Redesigning a minibinder for a DnaD domain-containing protein

The target is a DnaD domain-containing protein from Bacillaceae: MVEAKKELSLIEYCKYATPTEVLKAATNGNVRGLDMLALRMVMARNKLPVEVVNVMIVYFFKTFANTVYDRNDLLKIYDHWLKHNVQTFVQAKQMTATDIHTILKKTDPA

The starting design is a 74-residue minibinder: MSFKNLSLKEKLKIIISLIIKKSMPFEAFKEIINDPELFNAVKKAFEIADKYEDGKYSYQEMKEKFEKLIKEQQ

Here is the predicted structure of the unmutated complex.
């Protein structure tokens, strides 16, 4: 009779996990080669804290797990958050309120 | 191998180690949320770790708080 409560969200998990584990969680264990490539590309940037990257993974793969996306799309989100000085877990959580498609449509300004 | 056969105290020690290393496996996270007694204890461990990350505790203070929490599970 254990009802799983939503008290511990996947977002809170981001504070205690590696990016690879967060990716597994966000994709329900269905990690594809494209997903790992996208993750490796953002981890190579090494400009945002790990917990911020973890929140970004949850935010991105909520929409794109098991779908077709461009290998650079996660990097576009990363660069957007970097430009907006997203440096803390709380700031990253606040960024997830924005529809991800608004960011991806505006990642190439003239 | 068999995390389920461990006592609450033994589980908490392992989970605290994972919290300190920031290396919590997703399967361990799922076990925590599906076990109300474990969840209650681990929630307190998360609060201690968060205070360390916020600068409210030194590393030594965090370790002392973890040891106290483990002791309370007797």

All structures here are computed, so every effect on binding is a prediction rather than a measurement.

The first candidate, K22I, is predicted to be very harmful. Lys22 sits in a binder loop and only grazes the target's Lys15 through Thr18 and Glu51. With isoleucine there, the binder has no reliable modelled position on the target, a larger effect than such light contacts explain.

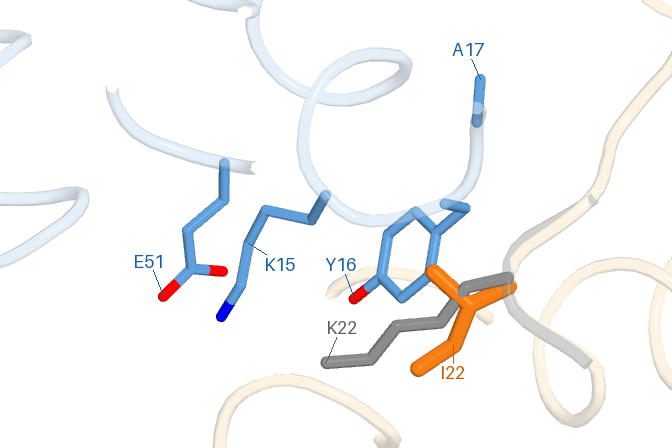
K22I near target Lys15, Tyr16, Ala17 and Glu51, with the old side chain in gray, the new one in orange and target residues in blue. Dashes in these pictures mark polar contacts in a single prediction; the description keeps to bonds found in a majority of the models.

I33L, in the binder's second helix, is predicted to be helpful. Ile33 has no consistent contact with the target, whereas leucine rests against target Lys6. The two side chains are the same size, so moving the branch point probably improves the reach. This becomes the best design so far.

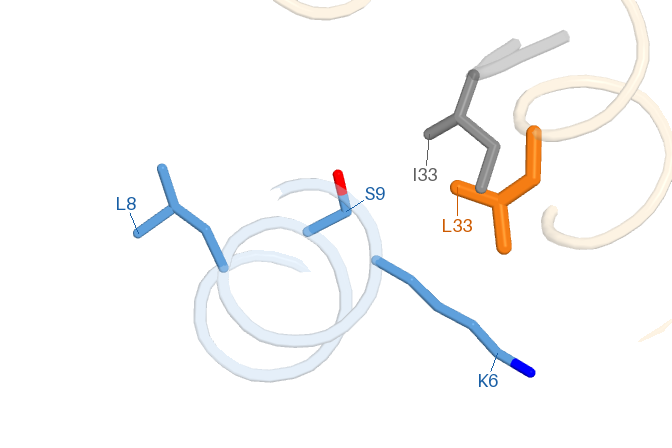
I33L beside target Lys6, Leu8 and Ser9.

The loop replacement S23D is predicted to be harmless, leaving the design about level. Serine and aspartate both make a backbone-to-backbone hydrogen bond with target Tyr16, which may be why swapping the side chain matters little. Ser23 stays.

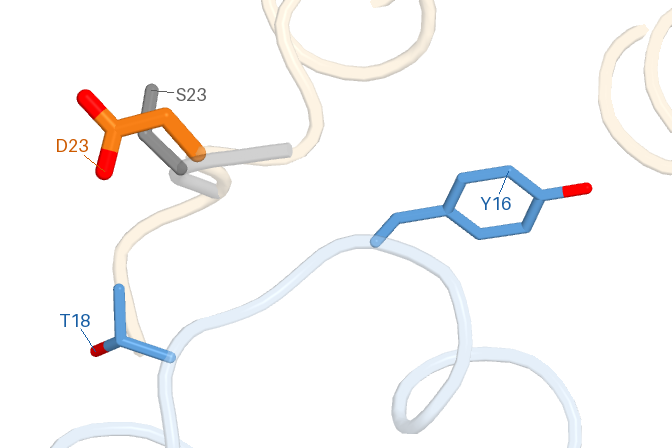
S23D with target Tyr16 and Thr18.

For K22L, the prediction is a very harmful change. In the best design so far, the binder's Lys22 lies against target Tyr16, but with leucine no convincing complex emerges. A purely hydrophobic side chain seems a poor substitute for lysine's flexible stem and charged tip.

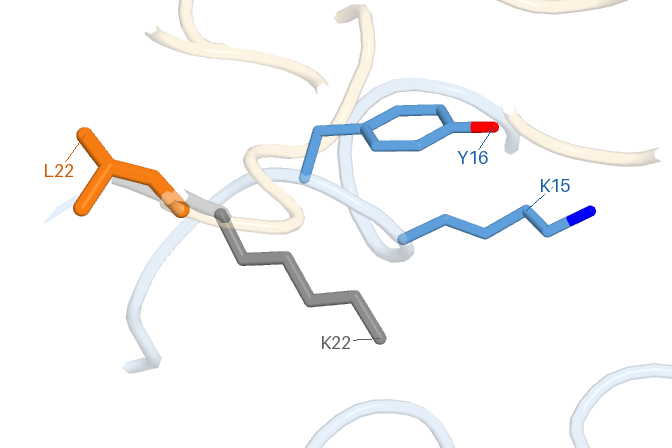
K22L laid onto the earlier design's pose, near target Lys15 and Tyr16.

F29V, in the second helix, is predicted to be very harmful. The binder's Phe29 nestles against target Ser9, Leu10 and Tyr13, and with valine the binder's placement becomes uncertain. Valine is probably too short to cover that patch.

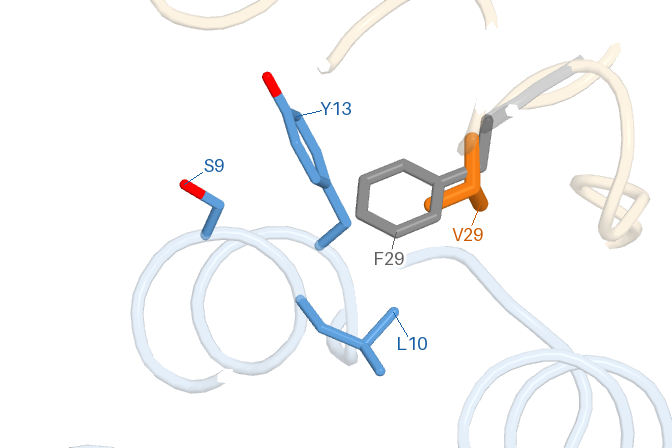
F29V facing target Ser9, Leu10 and Tyr13.

In the third helix, F46V is predicted to be harmful. The binder's Phe46 touches target Glu12 and Tyr16 and hydrogen-bonds to the latter through its backbone; valine keeps only the Tyr16 packing. The binder's loop gains hydrogen bonds to target Glu21, but other contacts go, including that of binder Lys22 with Tyr16. A short side chain appears to lack the reach needed here.

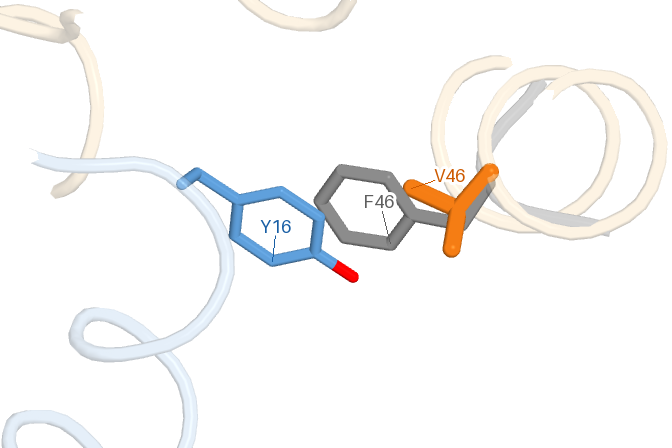
F46V at target Tyr16, with the old binder laid onto the new pose.

F46W puts a larger ring at the same position and is predicted to be harmful too. Tryptophan reaches target Ser9 as well as Glu12 and Tyr16, but the backbone hydrogen bond to Tyr16 disappears. The bulky, rigid ring may fit awkwardly despite touching more of the target.

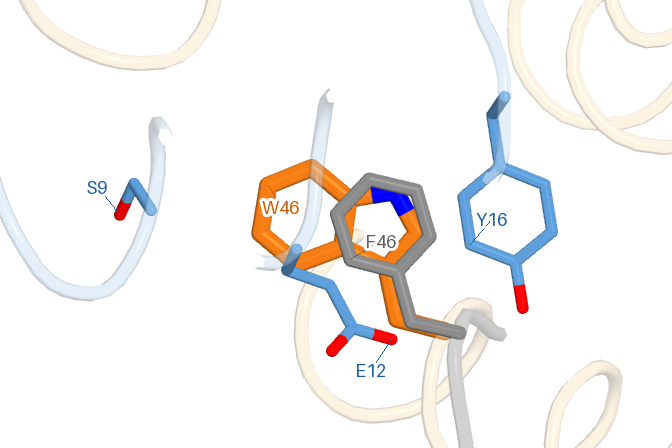
F46W among target Ser9, Glu12 and Tyr16.

F39S, also in the third helix, is predicted to be helpful. The binder's Phe39 leans on target Lys5, while serine merely brushes target Leu8. The gains come elsewhere, as binder Leu33, Val42 and Lys43 all close around Leu8. Removing the ring plausibly makes room for that hydrophobic side chain. The best design so far is now I33L+F39S.

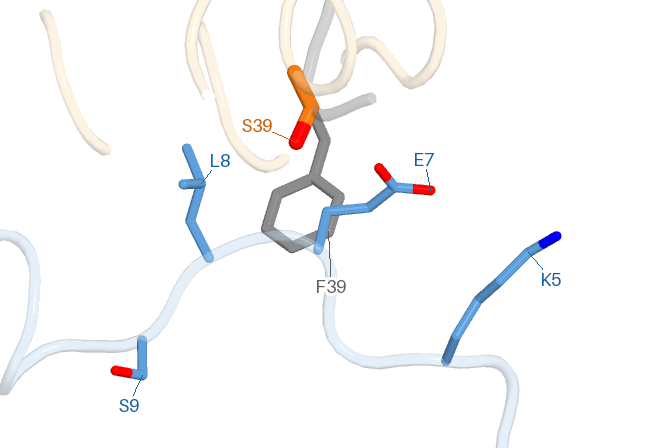
F39S alongside target Lys5, Glu7, Leu8 and Ser9.

Tried on this new background, F29V is again predicted to be very harmful. The binder's Phe29 contacts target Leu10 and Tyr13, but valine reaches only Tyr13. Binder Val42 and Lys43 also let go of target Leu8, suggesting that the ring supports the neighbouring packing.

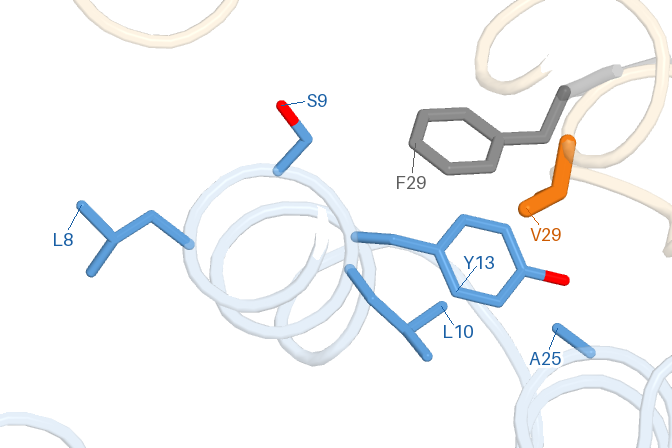
F29V with target Leu8, Ser9, Leu10, Tyr13 and Ala25.

K22I also returns, and is still predicted to be very harmful. Where the binder's Lys22 meets target Tyr16, isoleucine leaves no dependable binding arrangement. The new packing around target Leu8 apparently cannot compensate.

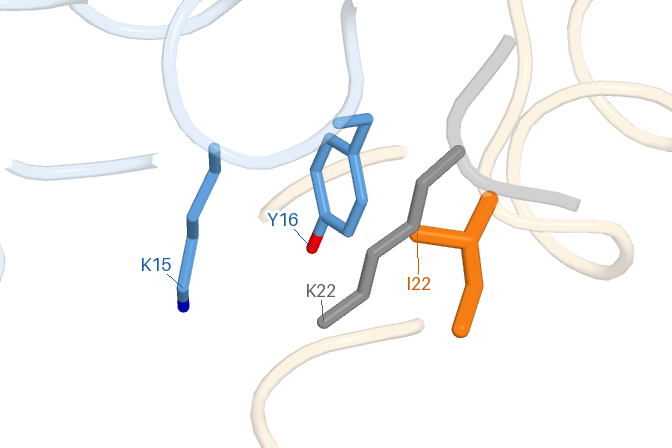
K22I next to target Lys15 and Tyr16.

A smaller branched residue, in K22V, is likewise predicted to be very harmful. Once more, replacing the lysine that lies on target Tyr16 leaves the complex poorly defined. Three hydrophobic replacements now agree, hinting that this loop position needs some polarity.

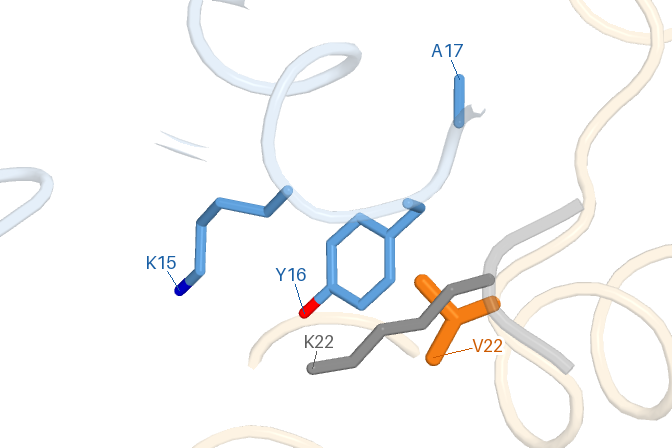
K22V near target Lys15, Tyr16 and Ala17.

F26I, in the second helix, is predicted to be very harmful. The binder's Phe26 presses on target Lys24 and Ala25 while its backbone hydrogen-bonds to Tyr13 and Glu21. Isoleucine sits against Tyr13 and Ala25 and loses the bond to Glu21, which pairs with the binder's loop instead. Binder Ile19 and Lys22 also leave target Tyr16, so the ring may help seat the wider interface.

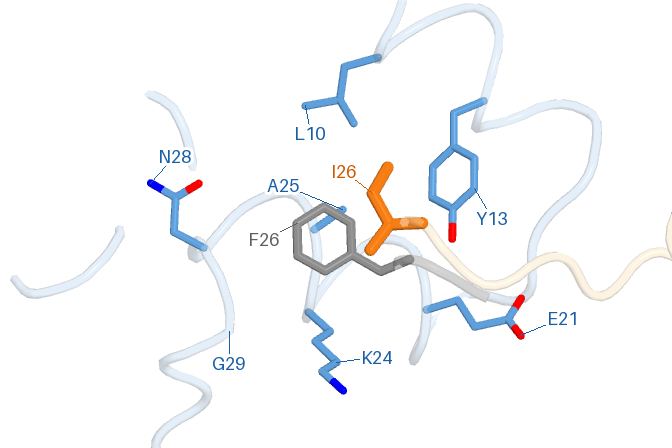
F26I amid target Tyr13, Glu21, Lys24 and Ala25.

The loop candidate P25T is predicted to be very harmful. Proline and threonine both only skim target Tyr13 and Glu21, yet the binder shifts, and its Ser23 and Met24 lose their backbone hydrogen bonds to target Tyr16. Proline restricts backbone motion and probably holds the loop in a shape suited to those bonds.

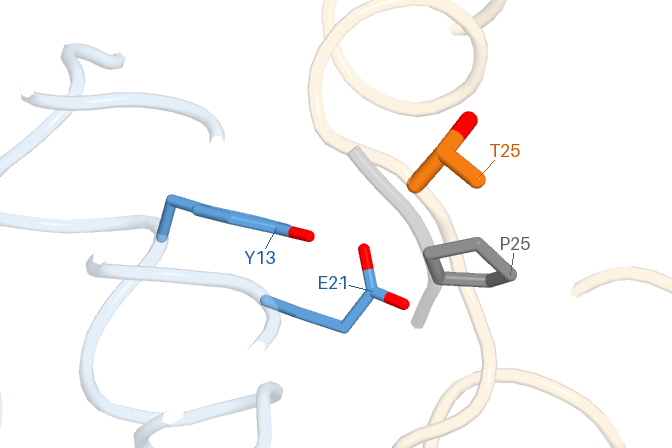
P25T by target Tyr13 and Glu21.

With F29M, the predicted effect is harmful. Methionine preserves this binder position's contact with target Tyr13 but trades Leu10 for Leu8. The setback is smaller than with valine, as might be expected if a long hydrophobic chain partly stands in for a flat ring.

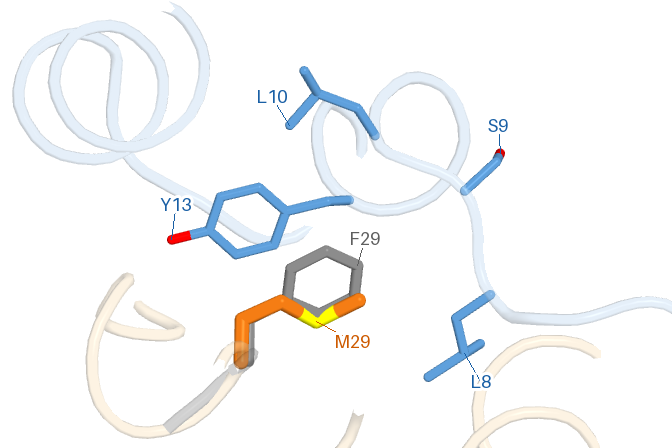
F29M opposite target Leu8, Ser9, Leu10 and Tyr13.

Shortening a second-helix side chain with L33V is predicted to be very harmful. The binder's Leu33 fits against target Leu8, which valine hardly reaches. Binder Val42 also loses Leu8, and binder Ala49 loses target Tyr16. Together with the earlier isoleucine, this suggests that side chains branching close to the backbone suit the position less well than leucine.

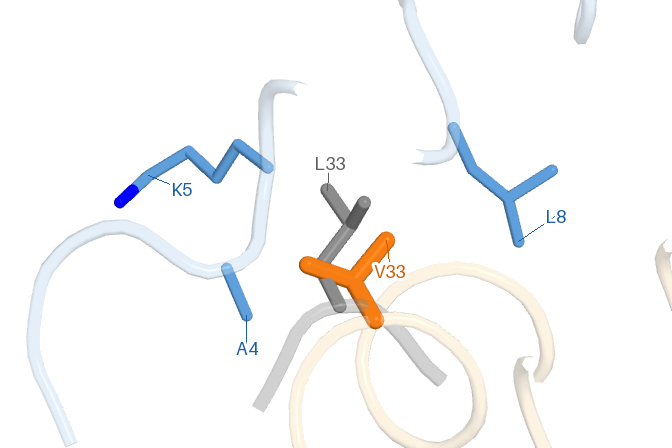
L33V with target Ala4, Lys5 and Leu8.

D50W, in the third helix, is predicted to be very harmful. The binder's Asp50 forms a salt bridge with target Lys15, whereas uncharged tryptophan can only lie against it. Binder Lys43 also loses touch with target Leu8. The missing charge pair is the likeliest cause.

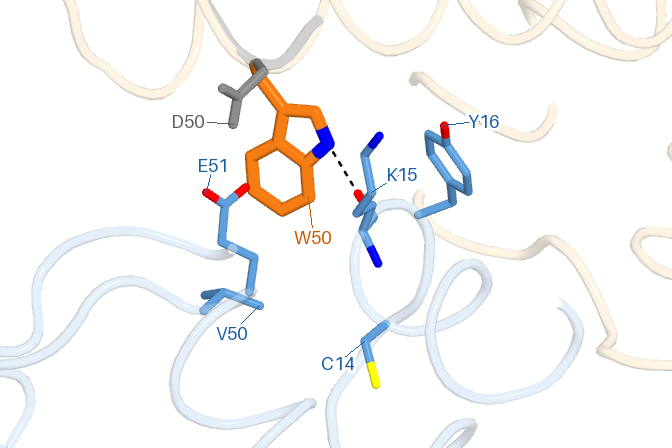
D50W near target Lys15, Tyr16 and Glu51, with the old binder laid onto the new pose.

Back in the loop, P25A is predicted to be harmful. Alanine makes the same glancing contacts as proline with target Tyr13 and Glu21, so the contacts do not explain the result. It is at least consistent with proline stiffening the loop.

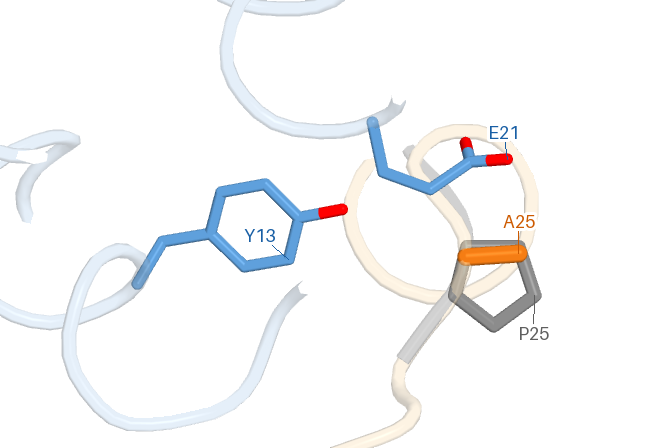
P25A beside target Tyr13 and Glu21.

F46M, in the third helix, is predicted to be very helpful. Methionine keeps phenylalanine's contacts with target Leu8 and Tyr16 and adds target Lys6, which binder Lys43 now touches too. The position's backbone hydrogen bond to Tyr16 goes, as does packing by binder Val42 and Ala49. A long, flexible chain may follow this surface better than a short branch or a rigid ring, although valine and tryptophan were tried before F39S. The replacement joins the best design so far.

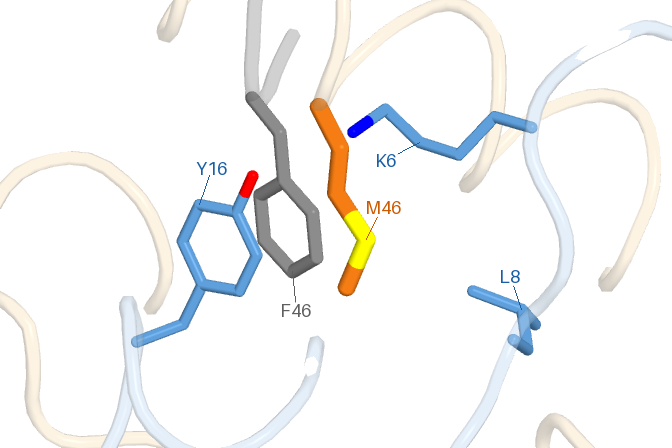
F46M among target Lys6, Leu8 and Tyr16.

The polar replacement K22N is predicted to be harmful. The binder's Lys22 rests on target Tyr16, while the shorter asparagine makes only faint contact with target Lys15 through Thr18. The penalty is milder than for the hydrophobic replacements on earlier backgrounds, suggesting that both polarity and length count. Lys22 stays.

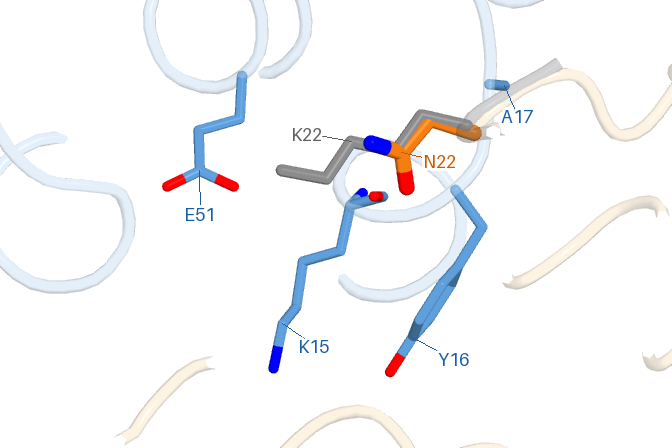
K22N near target Lys15, Tyr16, Ala17 and Glu51.

The best design overall is I33L+F39S+F46M, which is predicted to be far better than the start and has a confidently modelled interface: MSFKNLSLKEKLKIIISLIIKKSMPFEAFKEILNDPELSNAVKKAMEIADKYEDGKYSYQEMKEKFEKLIKEQQ

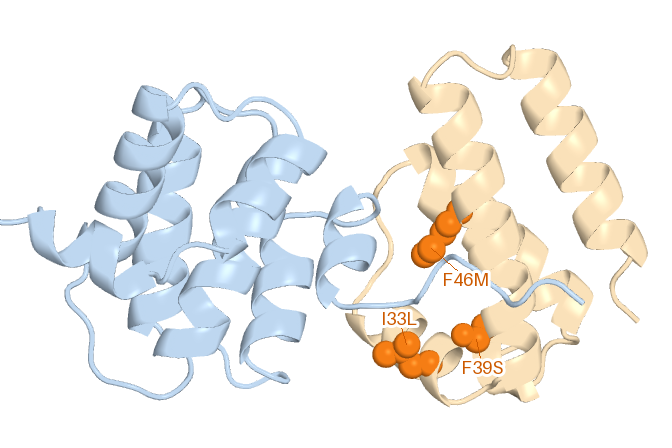
The whole final complex, with the target in pale blue, the binder in pale orange and the side chains changed by I33L+F39S+F46M as orange spheres.

Against this target, the predictions favor a binder whose backbone does much of the hydrogen bonding: Ser23 and Met24 to target Tyr16, Met24 and Phe26 to target Tyr13, and Phe26 to target Glu21. Around those bonds, they prefer proline at binder position 25 and lysine at 22, which joins binder Ile19 against Tyr16. Aromatic rings do best at binder positions 26 and 29, the first on target Lys24 and Ala25 and the second on Leu8 and Tyr13.

Near target Leu8, the favored binder has leucine at 33, a small serine at 39 and a flexible methionine at 46, with its Lys43 and Glu47 adding packing along target Lys5, Lys6 and Leu8. Binder position 50 is best left acidic: Asp50 forms salt bridges with target Lys6 and Lys15 and a hydrogen bond to Tyr16, though it lies near the like-charged Glu12. The predictions argue against branched hydrophobic residues at 22, giving up Pro25 or the rings at 26 and 29, valine at 33 or 46, and tryptophan at 46 or 50.